Mutating a minibinder against Yersinia ruckeri OrgA_MxiK

The starting design was a 73-residue minibinder that laid two helices against OrgA_MxiK, a type III secretion apparatus protein from Yersinia ruckeri. All structures and outcomes described here came from computation, and none was measured in an experiment.

Target sequence, possibly one domain of the protein: MQDLQILLSPGSYFHHDHMNRPYHGLSEMLQAIQNQYLIEKFQLPLPEKMTSNLPPMIKKSWGNLREIAWGLGLLSLDTTHCPYFLSPADVEMRKYVLAETRSTLLMAEKISTVTPNHIVAAGAVQIIDLISLFDPMLKSRSEYMFSNQVRRLLGSFYFPRQPYNVVEKVCHYVGR

Starting binder: MKGMTKKELRKELKKLKTDLKEIAELIDPEKEDYEASPPGSEAAKSFLEFIKYLAEQYKKTAARFVEAIELLL

The two are predicted to dock like this:
């Protein structure tokens, strides 16, 4: 996703919890009005120079960060007692990441009942931290990609942070 | 706007008329959702805030419309 879209078009990627109307159904003029409204309402920082300091891989992956959060959460939580079946794609992603990184994954402390929101939150915290490290002005933008339920969980649990090469391979797998 | 030719102003006037219509039409479903929401709820506050923002945008766009008319006359 281009820097101008990340900075000026939050409506194109924000979670619908933070939106009044479906963004993609609006005319270009109404989309511009909604984007400016979101910038003002959430006090989204605007840099003097309309560029970001994000690594190219994160910038390219910006539209997929929720799916990447899911992948990172699956790698970071003990899901052996999850009541839902993992998809074949989730299993393949895990195999791919382990083979490519040769890494031992960092695991969260066991949660008694793992929900889909816990999985997304475990990944979201890592993505938000990584984005905030490279470009602090994008922290709030990255947080509003996630539902209110996920955002509440970010403060309630400590989740591990996988090394950058693990995050990089999850981004590569999701973008394939 | 004072730097625009009359041809540019006529084109701008047509665009502003369309913009006014689109803003007004977006207010309608937002108002319906406001009226359907529990009074004082977070949802009701969100709908009302956006309605007020759209109304302000309508006012600004209408002022530009009037300015364009005055420059053409």

On the binder's first helix, Asp19, Glu22, Ile23 and Leu26 covered a hydrophobic patch formed by the target's Met29, Leu30 and Ile33, while Glu30 and Asp33 made salt bridges with target Arg21. On the second helix, Ser46, Phe50, Tyr53 and Gln57 faced the target's Asn20, Ile33, Tyr37 and Glu40. Each mutant was built from and compared with the best design so far, called the reference.

1. The first mutant combined D19Y and F50H. Asp19 had rested on target Met29, and Phe50 on target Asn20 and Tyr37. This binder was predicted to bind more weakly than the reference. Tyr19 still met Met29, and His50 kept the old partners while adding a hydrogen bond to target Gln34, but the binder's Glu30 and Ser46 lost hydrogen bonding to Asn20. Neither mutation could be blamed alone.

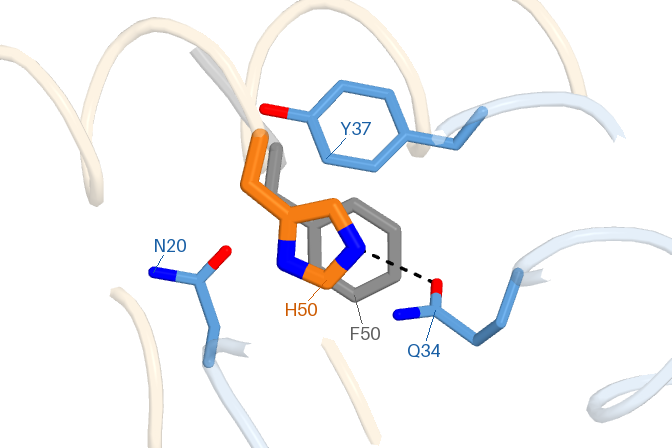
F50H beside target Asn20, Gln34 and Tyr37, with the old side chain in gray, the new one in orange and target residues in blue. Only one of the repeated predictions is pictured each time, with dashes for its possible hydrogen bonds; the discussion ignores those that don't recur across predictions.

2. S46D replaced a second-helix serine that hydrogen-bonded to Asn20 in a target loop. The mutant's predicted engagement with the target intensified. Asp46 hydrogen-bonded to target Asn20 and Tyr37 and formed salt bridges with target Arg21 and Lys41. Nearby, binder Phe47 reached Asn20 and Phe50 reached Arg21, although the first helix gave up some contacts. A short acidic side chain probably suited this spot between positive charges, and S46D was carried forward.

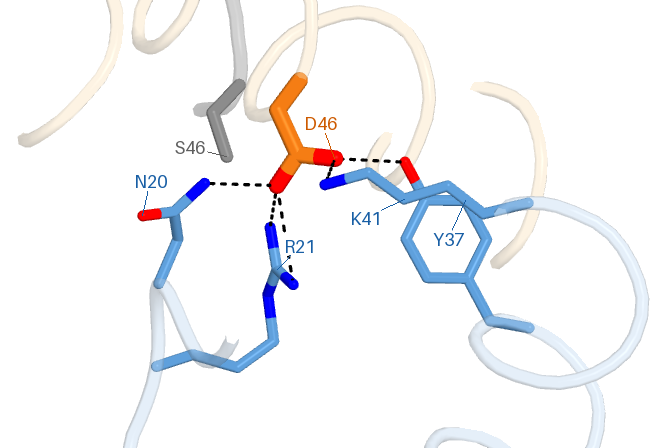
S46D with target Asn20, Arg21, Tyr37 and Lys41.

3. E32A shortened a first-helix glutamate that had no lasting contact with the target. Predicted affinity held about steady. Alanine made no lasting contact either, suggesting that this side chain mattered little to the interface, and the mutation was not kept.

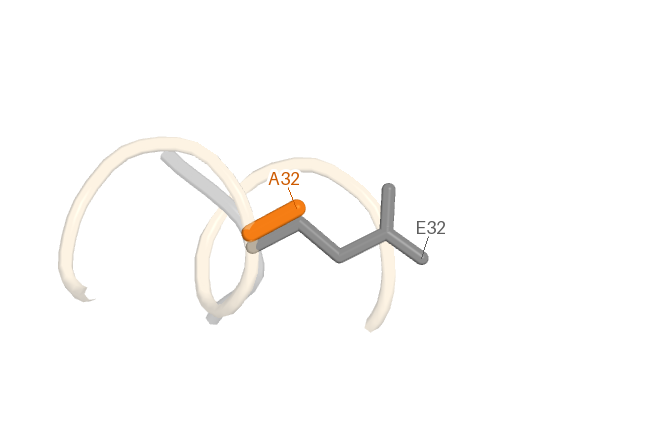
E32A, with no target residue near enough to draw.

4. F50L altered the ring that now lay against target Arg21, Gln34 and Tyr37. The mutant was predicted to bind far more loosely, and it could not be placed reliably on the target. Leucine is also hydrophobic, so the size and flat face of phenylalanine may have been what counted.

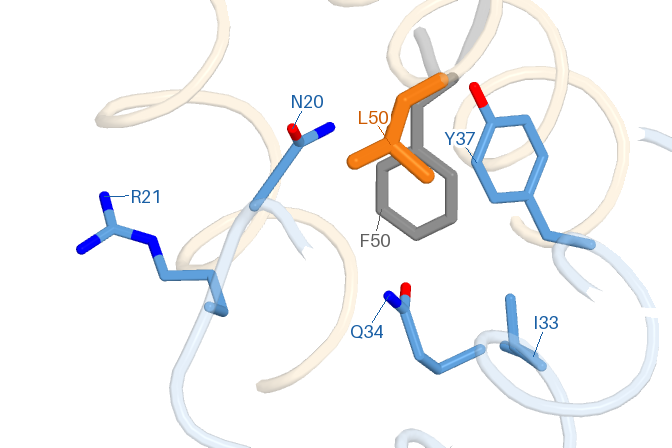
F50L with target Asn20, Arg21, Ile33, Gln34 and Tyr37.

5. D19F put an aromatic ring in place of the aspartate touching target Met29. The modelled complex held together less tightly than the reference. Phe19 reached target Met29, Leu30 and Ile33, but the binder's Glu22 and Ile23 lost touch with Met29. The ring may have gained its contacts at the expense of its neighbors.

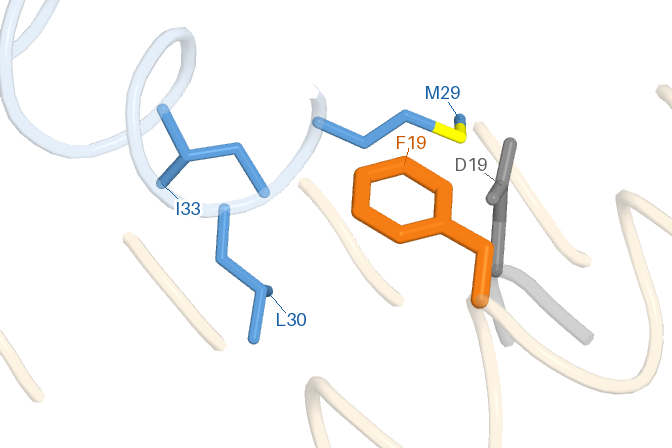
D19F with target Met29, Leu30 and Ile33.

6. D46N and F50R came together. Asp46 had bonded to target Asn20, Arg21, Tyr37 and Lys41, and Phe50 had leaned on target Arg21, Gln34 and Tyr37. This binder was computed to bind much more weakly than the reference, with no trustworthy arrangement to inspect. Removing a negative charge and adding a positive one near Arg21 was plausibly unfavorable, though the effects could not be separated.

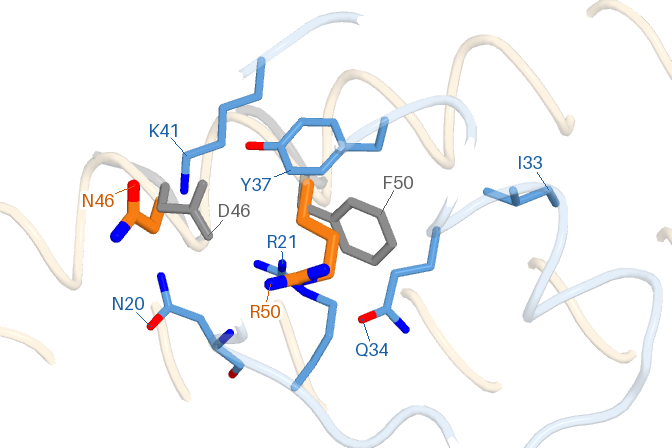
F50R and D46N overlaid on the earlier design's pose, with target Asn20, Arg21, Ile33, Gln34, Tyr37 and Lys41.

7. E30P replaced the first-helix glutamate that paired with target Arg21. Predicted engagement faded sharply, and the binder's position became uncertain. Proline cannot form a salt bridge and lacks the backbone hydrogen that a helix uses, so both charge pairing and local shape may have suffered.

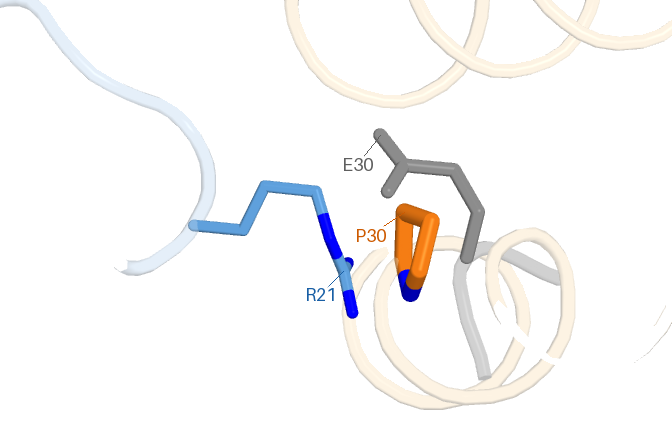
E30P with target Arg21.

8. K6R and P29L changed two first-helix residues, neither in steady contact with the target. Predicted affinity rose. Arg6 and Leu29 made no steady contact either, so the interface did not explain the gain. Removing proline might have steadied the helix beside Glu30, but neither mutation was tried alone. Both joined S46D in the reference.

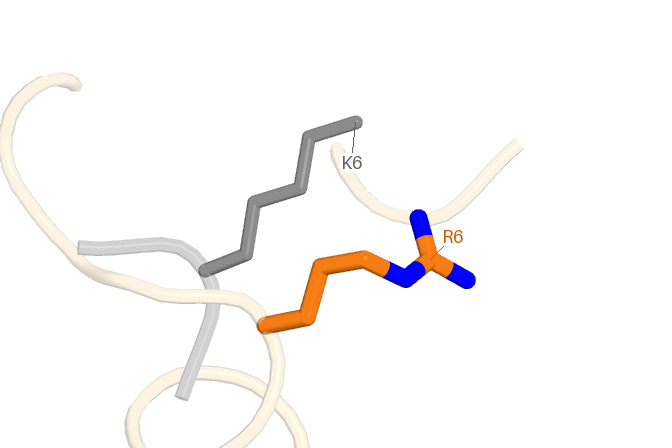
K6R, with no target residue near enough to draw.

9. E30N exchanged the glutamate bridging to target Arg21 for a shorter, neutral amide. The mutant was expected to bind more loosely. Asn30 touched Arg21 without a salt bridge, and binder Asp46 lost its own bridge to Arg21 along with its hydrogen bonds to target Asn20 and Tyr37. New packing on Arg21 by the binder's Leu26 and Leu29 apparently did not compensate. Glu30 may have held the arginine where Asp46 could also use it.

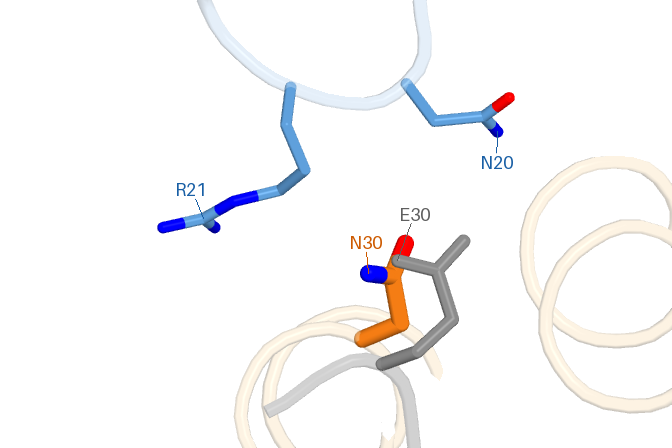
E30N with target Asn20 and Arg21.

10. F50E placed an acid where the ring had met target Arg21, Gln34 and Tyr37. The predicted complex was less tight than the reference. Glu50 hydrogen-bonded to target Asn20 and Tyr37, and binder Asp33 paired with Arg21, but Asp46 lost its bonds to those same residues. The new acid may have competed with Asp46, while its polar contacts perhaps made the loss of the ring less costly than it had been with leucine.

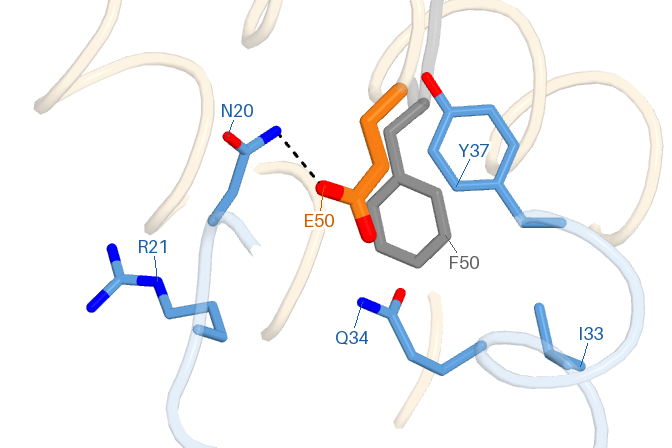
F50E with target Asn20, Arg21, Ile33, Gln34 and Tyr37.

11. K21R was paired with E30N. The binder's Lys21 had no regular partner on the target, whereas Glu30 bridged to target Arg21. This binder was predicted to bind more weakly than the reference. Its new arginine stayed out of the interface, and both Asn30 and Asp46 lacked a bridge to target Arg21, although binder Asp33 gained one. The resemblance to E30N alone pointed to that mutation as the likely cause.

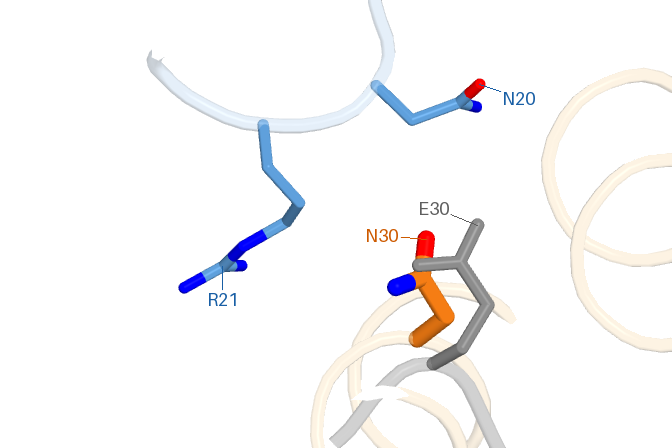
The E30N site with target Asn20 and Arg21.

12. E22Y replaced a first-helix glutamate that hydrogen-bonded to target Ser27 and lay against target Leu30. Modelled engagement dropped steeply, leaving no dependable picture of the complex. A bulky, rigid ring probably could not reproduce the way glutamate reached the loop serine.

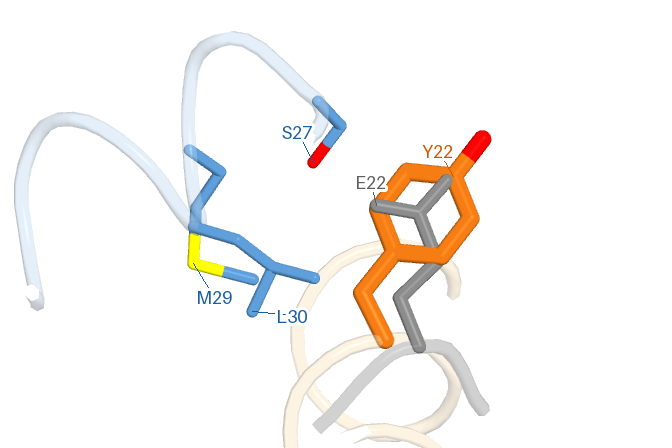
E22Y with target Ser27, Met29 and Leu30.

13. E30N and K52N modified the partner of target Arg21 and a second-helix lysine with no persistent target contact. Computed affinity fell. Asn52 found no partner, Asn30 merely touched Arg21, and Asp46 again lost its bonds to target Asn20, Arg21 and Tyr37. E30N seemed sufficient to account for the decline.

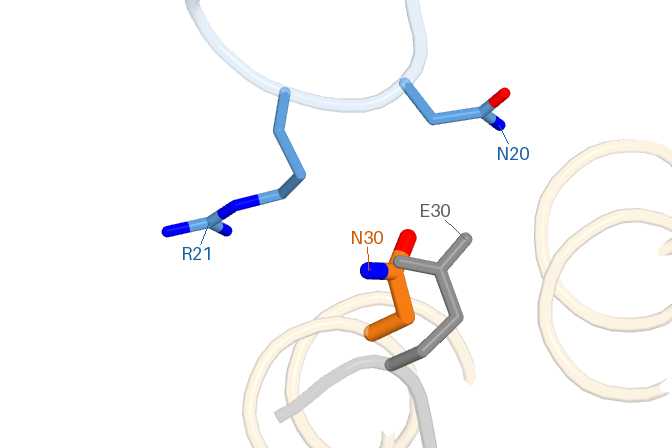
E30N beside the target's Asn20 and Arg21.

14. E30N came next with V66A, which trimmed a second-helix valine outside the interface, while the glutamate was again the one paired with target Arg21. Binding was predicted to be looser. Ala66 stayed clear of the target, Asn30 rested on Arg21, and Asp46 lost the same bonds. Binder Asp33 picked up a bridge to Arg21, but an acid there appeared to be no substitute for Glu30.

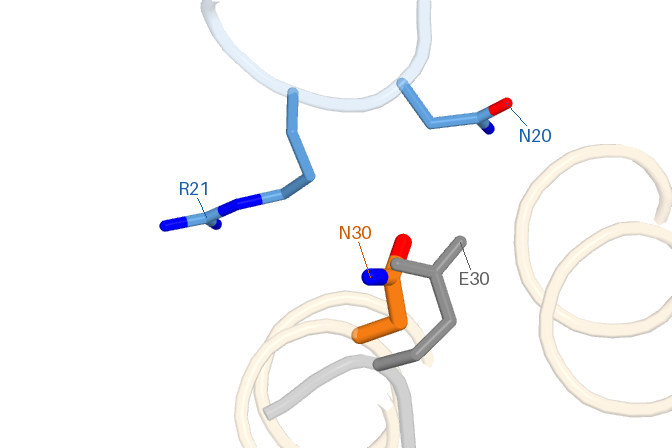
Target Asn20 and Arg21 around E30N.

15. E30N and A43K changed the glutamate paired with target Arg21 and a second-helix alanine that grazed target Asn20. The modelled complex bound less tightly than the reference. Lys43 made no stable contact, and Asn30 and Asp46 behaved as they had with E30N alone, which was again the probable cause.

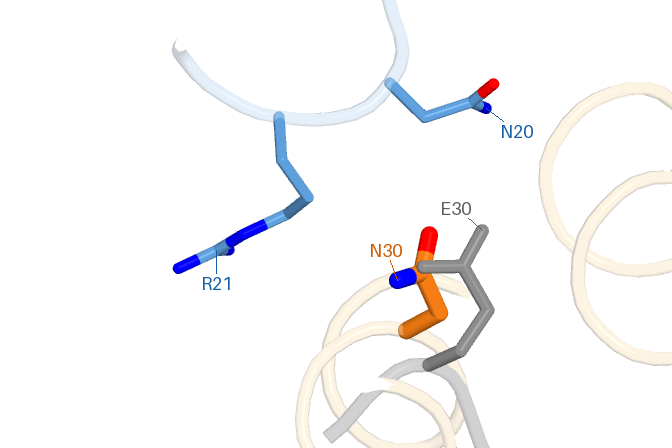
Close-up of E30N with target Asn20 and Arg21.

16. E30R was combined with Y53F. Glu30 had bridged to target Arg21, while Tyr53 had lain across target Ile33, Gln36, Tyr37 and Glu40 and hydrogen-bonded to the last. This binder was predicted to bind far more weakly than the reference. Phe53 kept the packing but lost the hydrogen bond, and Arg30 sat against Arg21. Repulsion between like charges and the missing hydroxyl could both have contributed.

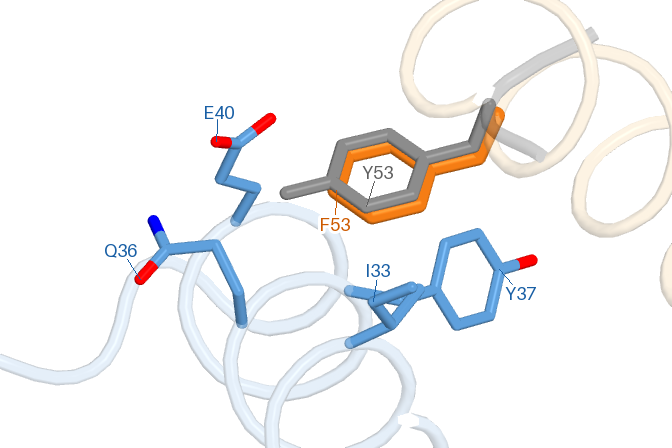
Y53F with target Ile33, Gln36, Tyr37 and Glu40.

17. E30W and E49L put hydrophobic side chains in place of glutamates that had met target Arg21 and Tyr37, respectively. Predicted engagement fell away greatly, and no reliable placement emerged. Loss of the Glu30 salt bridge was a likely contributor, but the part played by Leu49 remained unknown.

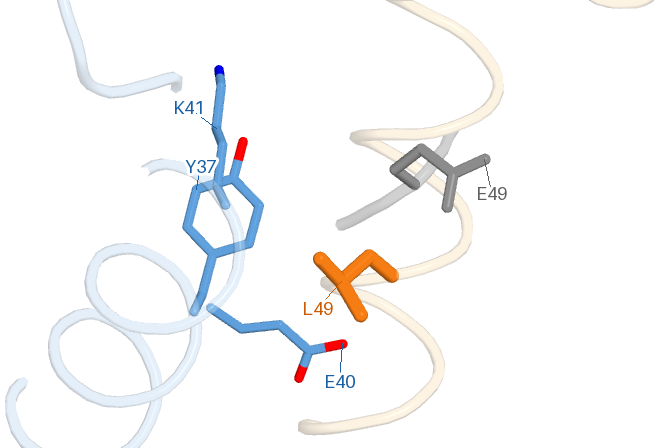
E49L with target Tyr37, Glu40 and Lys41.

18. E22L and E30A replaced two first-helix acids, the former touching target Ser27 and Leu30 and the latter target Arg21. Predicted affinity fell a long way, and the binding geometry was unresolved. Neither new side chain could supply the old polar bonds, a plausible explanation that did not single out either mutation.

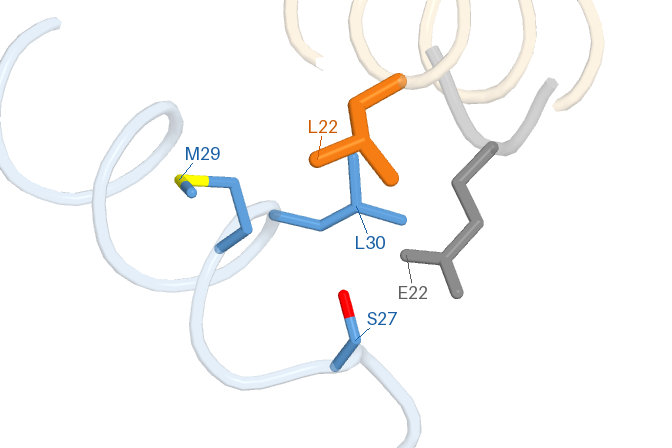
E22L with target Ser27, Met29 and Leu30.

The best design overall was mutant 8, carrying K6R, P29L and S46D. It was predicted to bind far more strongly than the starting design, and its interface was modelled with confidence.

Final binder: MKGMTRKELRKELKKLKTDLKEIAELIDLEKEDYEASPPGSEAAKDFLEFIKYLAEQYKKTAARFVEAIELLL

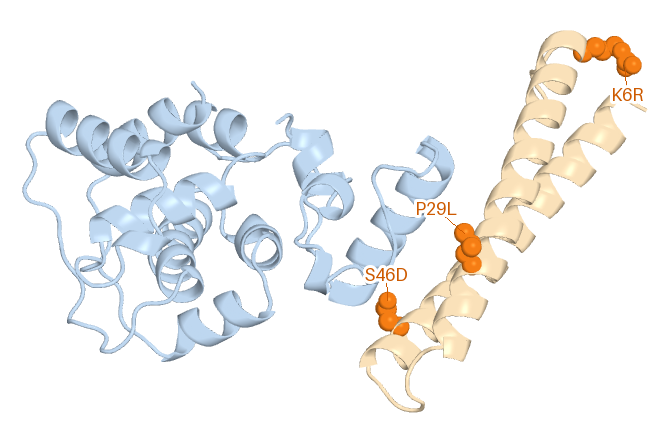
The whole final complex, with the target in pale blue, the binder in pale orange and side chains that differ from the start as orange spheres.

The predictions favored a binder that met target Arg21 with acids from both helices: glutamate at position 30 and aspartate at 46, the latter also reaching target Asn20, Tyr37 and Lys41. Beside them, position 50 did best as phenylalanine, against target Arg21, Gln34 and Tyr37, and position 22 did best as glutamate, bonded to target Ser27. The favored design also kept Tyr53 bonded to target Glu40, and Ile23 and Leu26 over the target's hydrophobic patch, although these were not tested individually. Arg6 and Leu29 helped as a pair, without steady target contact.

The predictions argued against removing or reversing the negative charge near target Arg21, replacing binder Phe50 even with leucine, and putting aromatic rings at binder positions 19 or 22. An added contact was no guarantee of tighter predicted binding, especially when it came at the cost of the bonds around Asp46.